# Designing a minibinder for an Acinetobacter equi glycosyl transferase

The target is a glycosyl transferase from Acinetobacter equi, possibly a single domain of it.

Target sequence: MDRRKHIEEQFCGQNIQFNFFNAIDPLQIVNVQDQLNLSISQNDLTKGEIGCLLSHVSLWVKLLESNESYFTIFEDDVYLSSSAHLFLKSYNWIDQGIDLIKVELFDDDVMIKFFSKIKLKNNFHLQILKNRHLGTAGYIISREGAKKLIIYIKSLKKMLPIENFMFECFIKSNDVYQIFPALCVQDFIYNKESIVFNSYLQKERIKRQGGDISILKKI

Starting minibinder: RVIRLRLDEDGDLVLVIPPEADDSVPFSEESVAAARAAGFTESSDSDADSLVFVSEDGRELTLRR

This is the structural model for those sequences.
């Protein structure tokens, strides 16, 4: 399936406004590193890994340059839950101090702090991640989260792949939340025909109210 | 695969949720041991379907049989 058409069908079907962002090409990495004041050794990461990391950092900088309070960032292979519109059209449901919310569910165990539940509407909730849960296919980030992540990434002596940085190392010193049920899954998880997730992919009528959502288009 | 309750190195109770798990935390010897190690004690509110644990500061957790 054409990834751009796939995303258009998913998001327009729920009346969710979004923008495409082209991932940083490996040929652009030196120029983008200079623009972001990052020094990333190719001994630490491949060019593809650097491009991915720079794409996420570029979106965090874009958030800070904007008037938006939050960005939601997706990769272009996600399938949305039928309930995604409830949480992606307005961010009024996010309490102050919540800076990073993982909205995808990766195909691995998830470890959460039991006494951290924040109830949301429609039997959704947030809980704090206690151990790595990789994947960067869908997350919500606040302006403060973007500041913290940019400061942290610039302090590193040795760079990590973006998913390890965000969802393994950063979570050791910062509260990072996971939403339950997930608002999206990657294509390969969707094709496993999970009964629970498939019930959330049914179409629902939605009213349009856009938040700034960016789709990271892989190259 | 089932949801498990553990006590981590920081003293926090942690749920371990596999990709295809049910929504409930099942009763298990591991989950009971974690609750007790965290300072929780079984409440008189427990019944045949549920073990209810309480802490001194009034937090509750429930394990389903």
């Amino acid at each position: 399936m054409d990834r751009r058409k796939h995303i258009e069908e998913q998001f327009c079907g729920q009346n969710i406004q979004f923008n495409f962002f082209n991932a940083i090409d490996p040929l652009q990495i030196v120029n983008v590193q200079d623009q972001l004041n990052l020094s990333i050794s190719q001994n630490d990461l491949t060019k593809g890994e650097i491009g991915c990391l720079l794409s996420h950092v570029s979106l965090w900088v874009k958030l800070l340059e904007s008037n938006e309070s939050y960005f939601t960032i997706f990769e272009d292979d996600v399938y949305l839950s039928s309930s995604a519109h409830l949480f992606l059209k307005s961010y009024n449901w996010i309490d102050q101090g919540i800076d990073l919310i993982k909205v995808e569910l990766f195909d691995d165990d998830v470890m959460i702090k039991f006494f951290s539940k924040i109830k949301l509407k429609n039997n959704f909730h947030l809980q704090i991640l206690k151990n790595r849960h990789l994947g960067t296919a869908g997350y919500i980030i606040s302006r403060e989260g973007a500041k913290k992540l940019i400061i942290y990434i610039k302090s590193l002596k040795k760079m990590l792949p973006i998913e390890n940085f965000m969802f393994e190392c950063f979570i050791k010193s910062n509260d990072v939340y996971q939403i339950f049920p997930a608002l999206c899954v990657q294509d390969f998880i969707y094709n496993k025909e999970s009964i629970v997730f498939n019930s959330y992919l049914q179409k629902e009528r939605i009213k349009r109210q856009g938040g700034d959502i960016s789709i990271l288009k892989k190259i | 695969r089932v949801i498990r309750l553990r006590l981590d190195e920081d003293g926090d109770l942690v749920l371990v949720i596999p990709p295809e798990a049910d929504d409930s935390v099942p009763f298990s010897e591991e989950s009971v041991a974690a609750a007790r190690a965290a300072g929780f004690t079984e409440s008189s509110d427990s019944d045949a379907d549920s073990l209810v644990f309480v802490s001194e500061d009034g937090r509750e957790l429930t394990l389903r049989r």

The site centers on an exposed target strand, V110 to K113, with acidic D107, D108 and D109 at one end, aromatic F114 and F115 at the other, and K130 and F180 nearby. The binder's second strand pairs with it through backbone hydrogen bonds. The binder has 65 residues, so all higher numbers belong to the target.

All structures and binding effects here are computed estimates, untested by experiment. Each round makes replacements in the incumbent, the best design so far.

## Round 1: R6I, D23Q, F27A

Problem: R6, in the first strand, grazes M111, while loop residues D23 and F27 make no lasting target contact. What do these peripheral replacements do?

Solution: The predicted effect is positive, and this design becomes the incumbent. I6 still only grazes M111, and Q23 and A27 remain out of steady contact, so the contacts do not explain the gain.

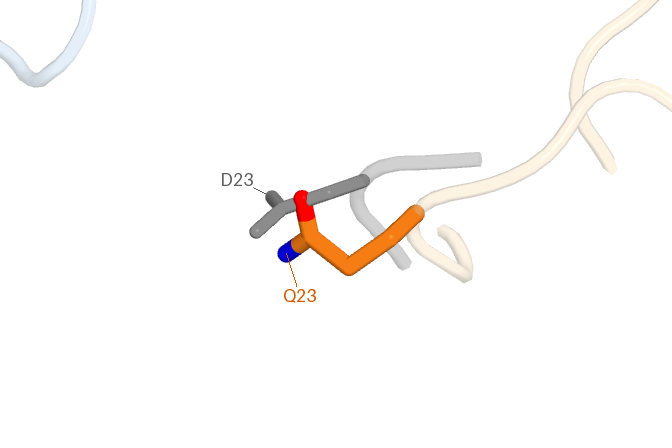
D23Q, with no target residue near enough to draw; close-ups show old side chains gray, new ones orange and target residues blue. Throughout, dashed lines are the polar contacts of just the one model drawn; the description keeps to bonds found in a majority of the models.

## Round 2: P18I, P19G, E20A, F40W

Problem: In the binder's loops, P19 rests against D107 and D108, and F40 against F115. P18 brushes D109, and E20 brushes E193. How does replacing them turn out?

Solution: The design ranks far worse, with no reliable placement on the target. Removing both prolines may loosen the loop leaving the paired strand.

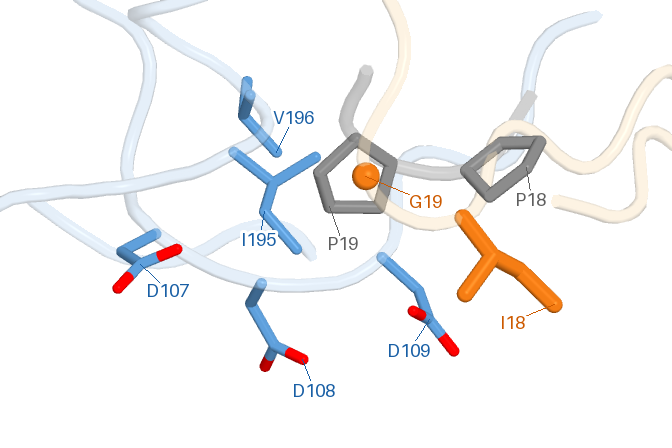
P19G and P18I near D107, D108 and D109.

## Round 3: D8Y, L13Q, I17Y, R59W

Problem: D8 forms a salt bridge with K130, and R59 lies against F115. L13 and I17 make backbone bonds to F114 and V110, with I17 also touching I112. What follows from these replacements?

Solution: The calculation strongly disfavors them and finds no convincing pose. The lost charge pair or crowding by tyrosine at 17 could contribute.

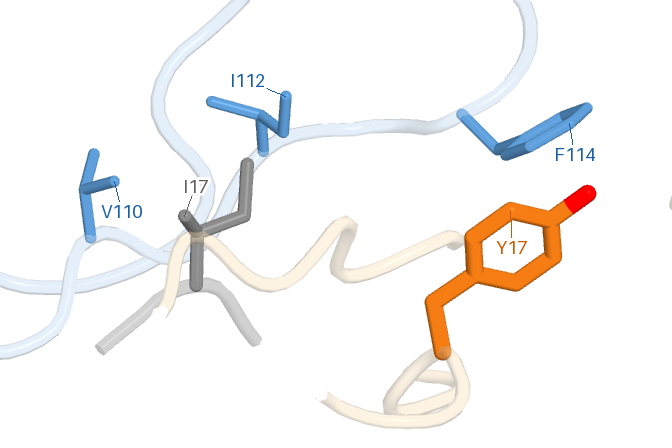
I17Y, overlaid on the incumbent's pose, with V110, I112 and F114.

## Round 4: R1K, L15M, R59W, L61R

Problem: R1 lightly touches D109. L15 bonds to the I112 backbone and nestles against I112 and F114. In the fourth strand, R59 meets F115 and L61 meets F114. How does this set fare?

Solution: By the model, it is much less likely to bind, and its position is uncertain. Arginine at 61 puts a charge beside F114, plausibly disturbing a nonpolar patch.

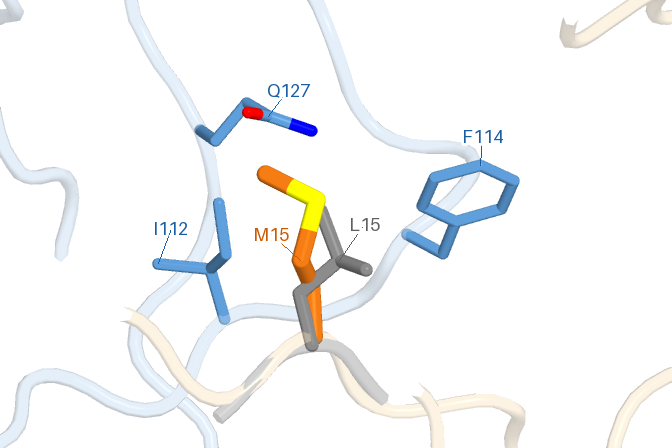
L15M with I112, F114 and Q127.

## Round 5: L15V, V16Y, I17L

Problem: Along the paired strand, L15 contacts I112 and F114, V16 contacts D109 and M111, and I17 contacts V110 and I112. What happens when their shapes change?

Solution: The modelled interaction gets weaker. The backbone pairing survives, Y16 keeps M111 but loses D109, and L17 reaches F180. D12 also gains a salt bridge to K113, and Q23 hydrogen-bonds to H125 and Q127. These additions leave the decline unexplained, though the smaller V15 may fill its space less well.

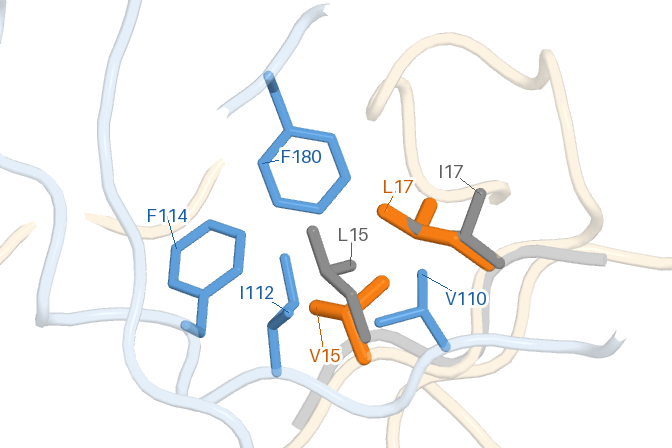
I17L and L15V with V110, I112, F114 and F180.

## Round 6: L5Y, D12Y, V16N

Problem: L5 leans on F114, and V16 on D109 and M111. D12 lies against K113 and K130, forming a salt bridge with the latter. What is the result?

Solution: The predicted effect is strongly negative, and no dependable complex emerges. Tyrosine cannot supply D12's charge, and asparagine is probably a poorer neighbor for nonpolar M111.

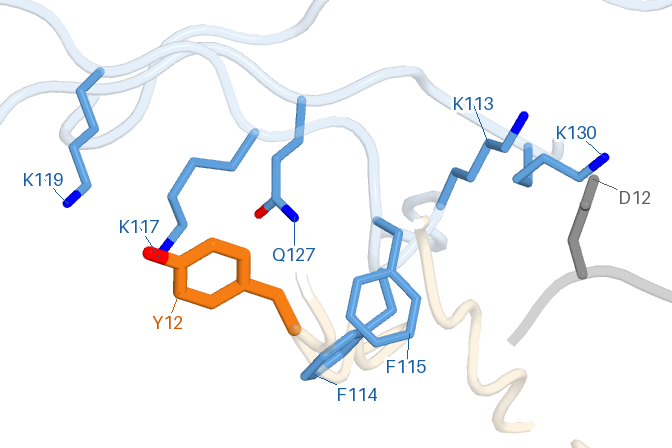
D12Y, overlaid on the incumbent's pose, near K113, F114 and K130.

## Round 7: R1G, L5Y, D12Y, P19H

Problem: R1 skims D109, L5 touches F114, D12 pairs with K130, and P19 adjoins D107 and D108. How do the same tyrosines fare in different company?

Solution: This design also ranks far worse and lacks a trustworthy pose. Suspicion falls on the shared L5Y and D12Y, though neither is tested alone.

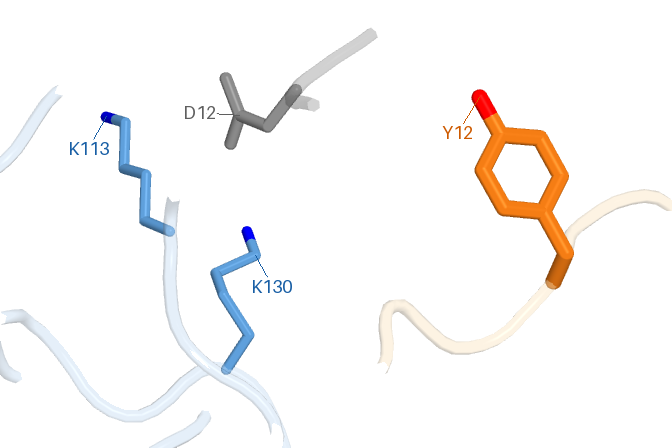
D12Y, overlaid on the incumbent's pose, with K113 and K130.

## Round 8: R1W, D8Y, L61Q

Problem: R1 has slight contact with D109, D8 pairs with K130, and L61 sits against F114. What does the model make of these replacements?

Solution: Binding becomes much less likely in the model, which cannot place the binder with confidence. Losing an acid near K130 and a nonpolar partner for F114 may both matter.

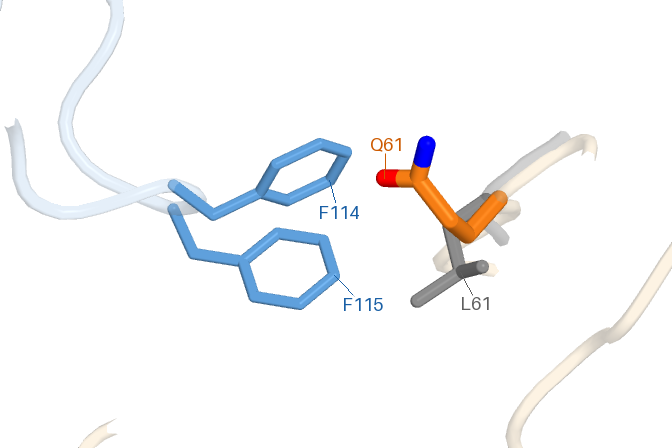
L61Q, overlaid on the incumbent's pose, with F114 and F115.

## Round 9: I17Y, P19R, R59F, L61R

Problem: I17 meets V110 and I112, P19 meets D107 and D108, and R59 and L61 cover F115 and F114. Where does this combination rank?

Solution: It ranks far worse, without a well-defined pose. Arginine near aspartates and phenylalanine near F115 look complementary, but any benefit may be outweighed by I17Y or L61R, both present in earlier large losses.

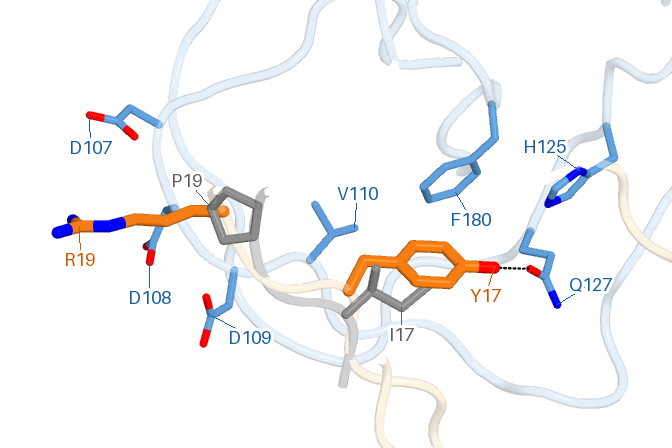
I17Y and P19R near D107, D108, V110 and F180.

## Round 10: I6K, D12I, V16L

Problem: I6 grazes M111, D12 contacts K113 and pairs with K130, and V16 touches D109 and M111. What do these strand replacements do?

Solution: The modelled interaction gets much weaker. K6 and L16 keep their predecessors' contacts, and V14 gains I112. I12 still touches K113 but loses K130 entirely, making the missing salt bridge the likeliest cause.

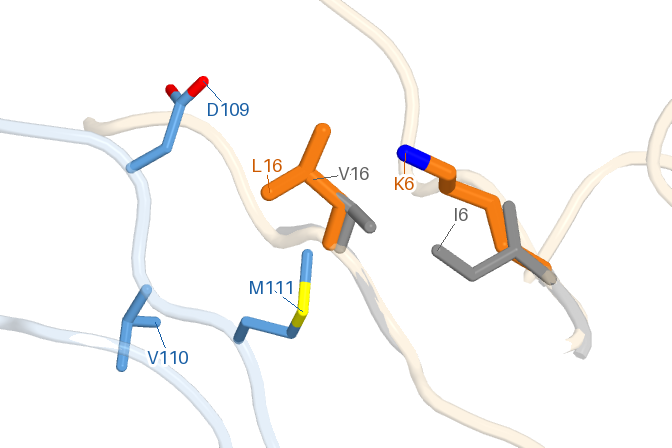
V16L and I6K with D109, V110 and M111.

## Round 11: R1Q, D12N, L15T, E20Y

Problem: R1 and E20 just reach D109 and E193. D12 pairs with K130, and L15 fits against I112 and F114. How does this set compare?

Solution: It is heavily disfavored by the calculation, and its docking is unresolved. Asparagine keeps D12's shape without its charge, while threonine offers less nonpolar surface than leucine; either could be costly.

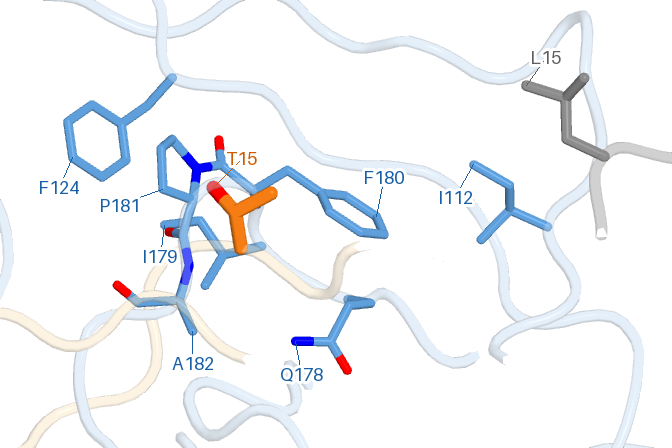
L15T, overlaid on the incumbent's pose, with I112, F124 and F180.

## Round 12: L13M, E20S, E60K

Problem: L13 bonds to the F114 backbone. E20 brushes E193, and fourth-strand E60 brushes F114 and F115. What is the effect here?

Solution: The predicted effect is negative. M13 keeps the backbone bond and adds contact with F115, and D12 gains a salt bridge to K113, while S20 and K60 lose their faint contacts. Removing acids might hurt near a lysine-rich surface, but the contacts offer no clear explanation.

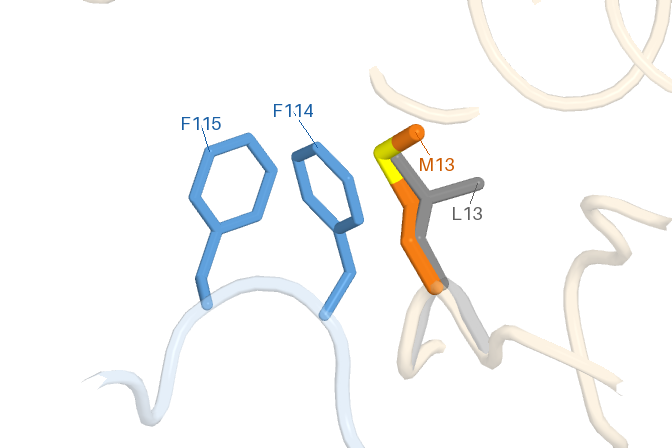
L13M with F114 and F115.

## Round 13: D12W, V16W, P19S, R59L

Problem: D12 adjoins K113 and K130, V16 adjoins D109 and M111, P19 meets D107 and D108, and R59 meets F115. What comes of replacing them?

Solution: The design ranks far worse, and no credible binding mode appears. The tryptophans may crowd the paired strand, and position 12 again loses its charge.

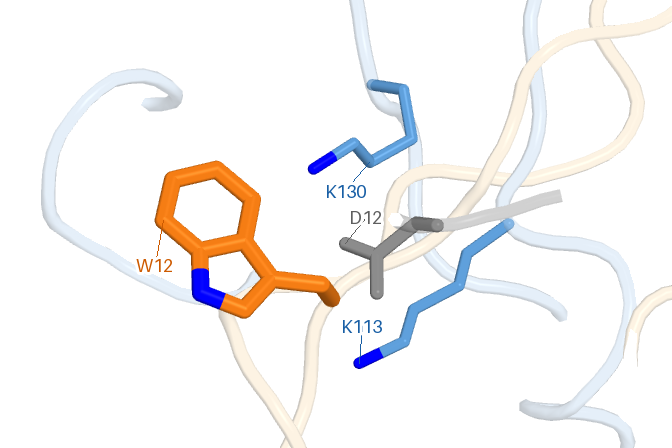
D12W, overlaid on the incumbent's pose, with K113 and K130.

## Round 14: V16I, I17M, S24T, V25I

Problem: V16 touches D109 and M111, and I17 touches V110 and I112. Loop residues S24 and V25 have no stable target contact. How do these replacements fare?

Solution: The modelled interaction gets much stronger, making this the new incumbent. I16 retains M111 but not D109. M17 keeps its contacts and extends to F180, I25 reaches F114, and T24 stays clear. P19 and E20 now meet L105, and D12 adds a salt bridge to K113. Broader nonpolar packing is a plausible reason, but no single replacement can be credited: the F180 and K113 contacts also appear in round 5.

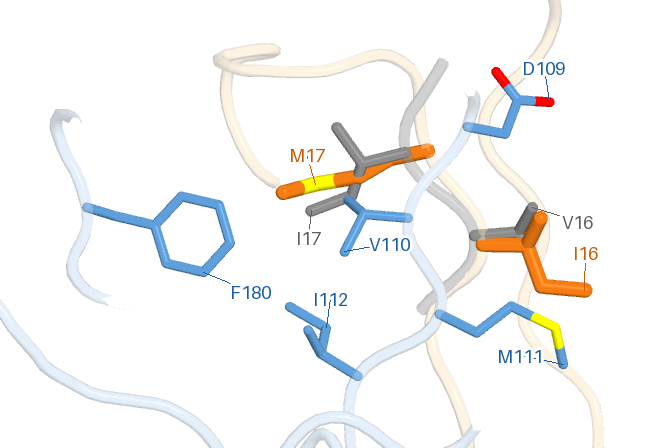
I17M and V16I with V110, M111, I112 and F180.

## Round 15: V14T, P18V, R59A

Problem: V14 lies against M111 and K130, P18 skims D109 and V110, and R59 rests on F115. What happens with these replacements?

Solution: The calculation disfavors them. T14 and A59 keep the same partners, V18 skims only D109, and the D12 salt bridge to K113 disappears. A hydroxyl beside M111 and less coverage of F115 may contribute.

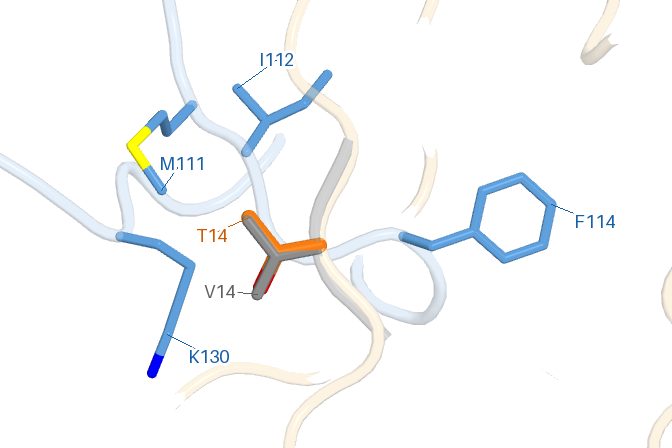
V14T with M111, I112, F114 and K130.

## Round 16: V14M, L15G, M17V, P18H

Problem: V14 contacts M111 and K130, L15 contacts I112 and F114, and M17 spans V110, I112 and F180. P18 grazes D109 and V110. What results?

Solution: This variant is far less likely to bind, by the model, and has no settled pose. Glycine removes the side chain at 15 and tends to destabilize strands, probably undermining the pairing.

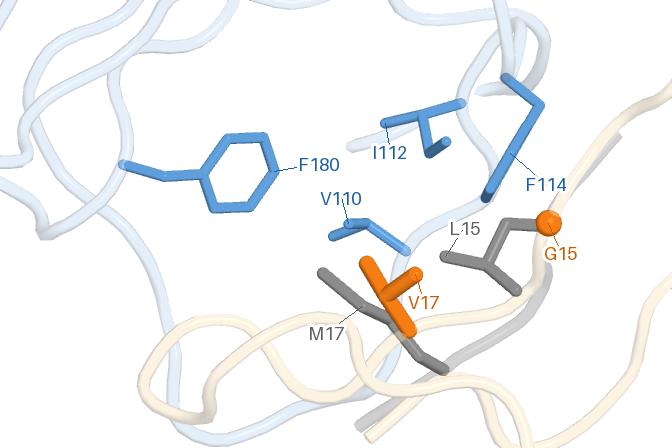
M17V and L15G with V110, I112, F114 and F180.

## The final design

The best design comes from round 14 and carries R6I, V16I, I17M, D23Q, S24T, V25I and F27A. It ranks far better than the start, with a confidently predicted interface.

Final sequence: RVIRLILDEDGDLVLIMPPEADQTIPASEESVAAARAAGFTESSDSDADSLVFVSEDGRELTLRR

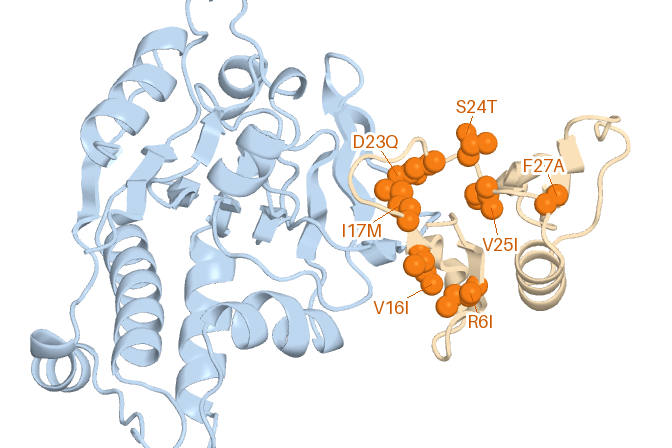
The final complex, with the target pale blue, the binder pale orange and side chains that differ from the start as orange spheres.

## What this target wants

The predictions favor a binder strand whose positions 13, 15 and 17 pair with the backbone of F114, I112 and V110. Its preferred side chains are nonpolar: L13 by F115, V14 and I16 by M111, L15 between I112 and F114, and M17 reaching F180. I25, F40 and L61 extend this packing over F114 and F115, joined by R59.

Around that core, the predictions favor acids at 8, 10 and 12 facing K130, with D12 also serving K113. R1 pairs with D109, and P18 and P19 probably steady the adjoining loop.

They argue against neutralizing D12, shrinking L15, putting bulky aromatics at 16 or 17, or making 61 polar. Because replacements always come in groups, these position-specific lessons remain inferences, and extra contacts alone do not guarantee a better prediction.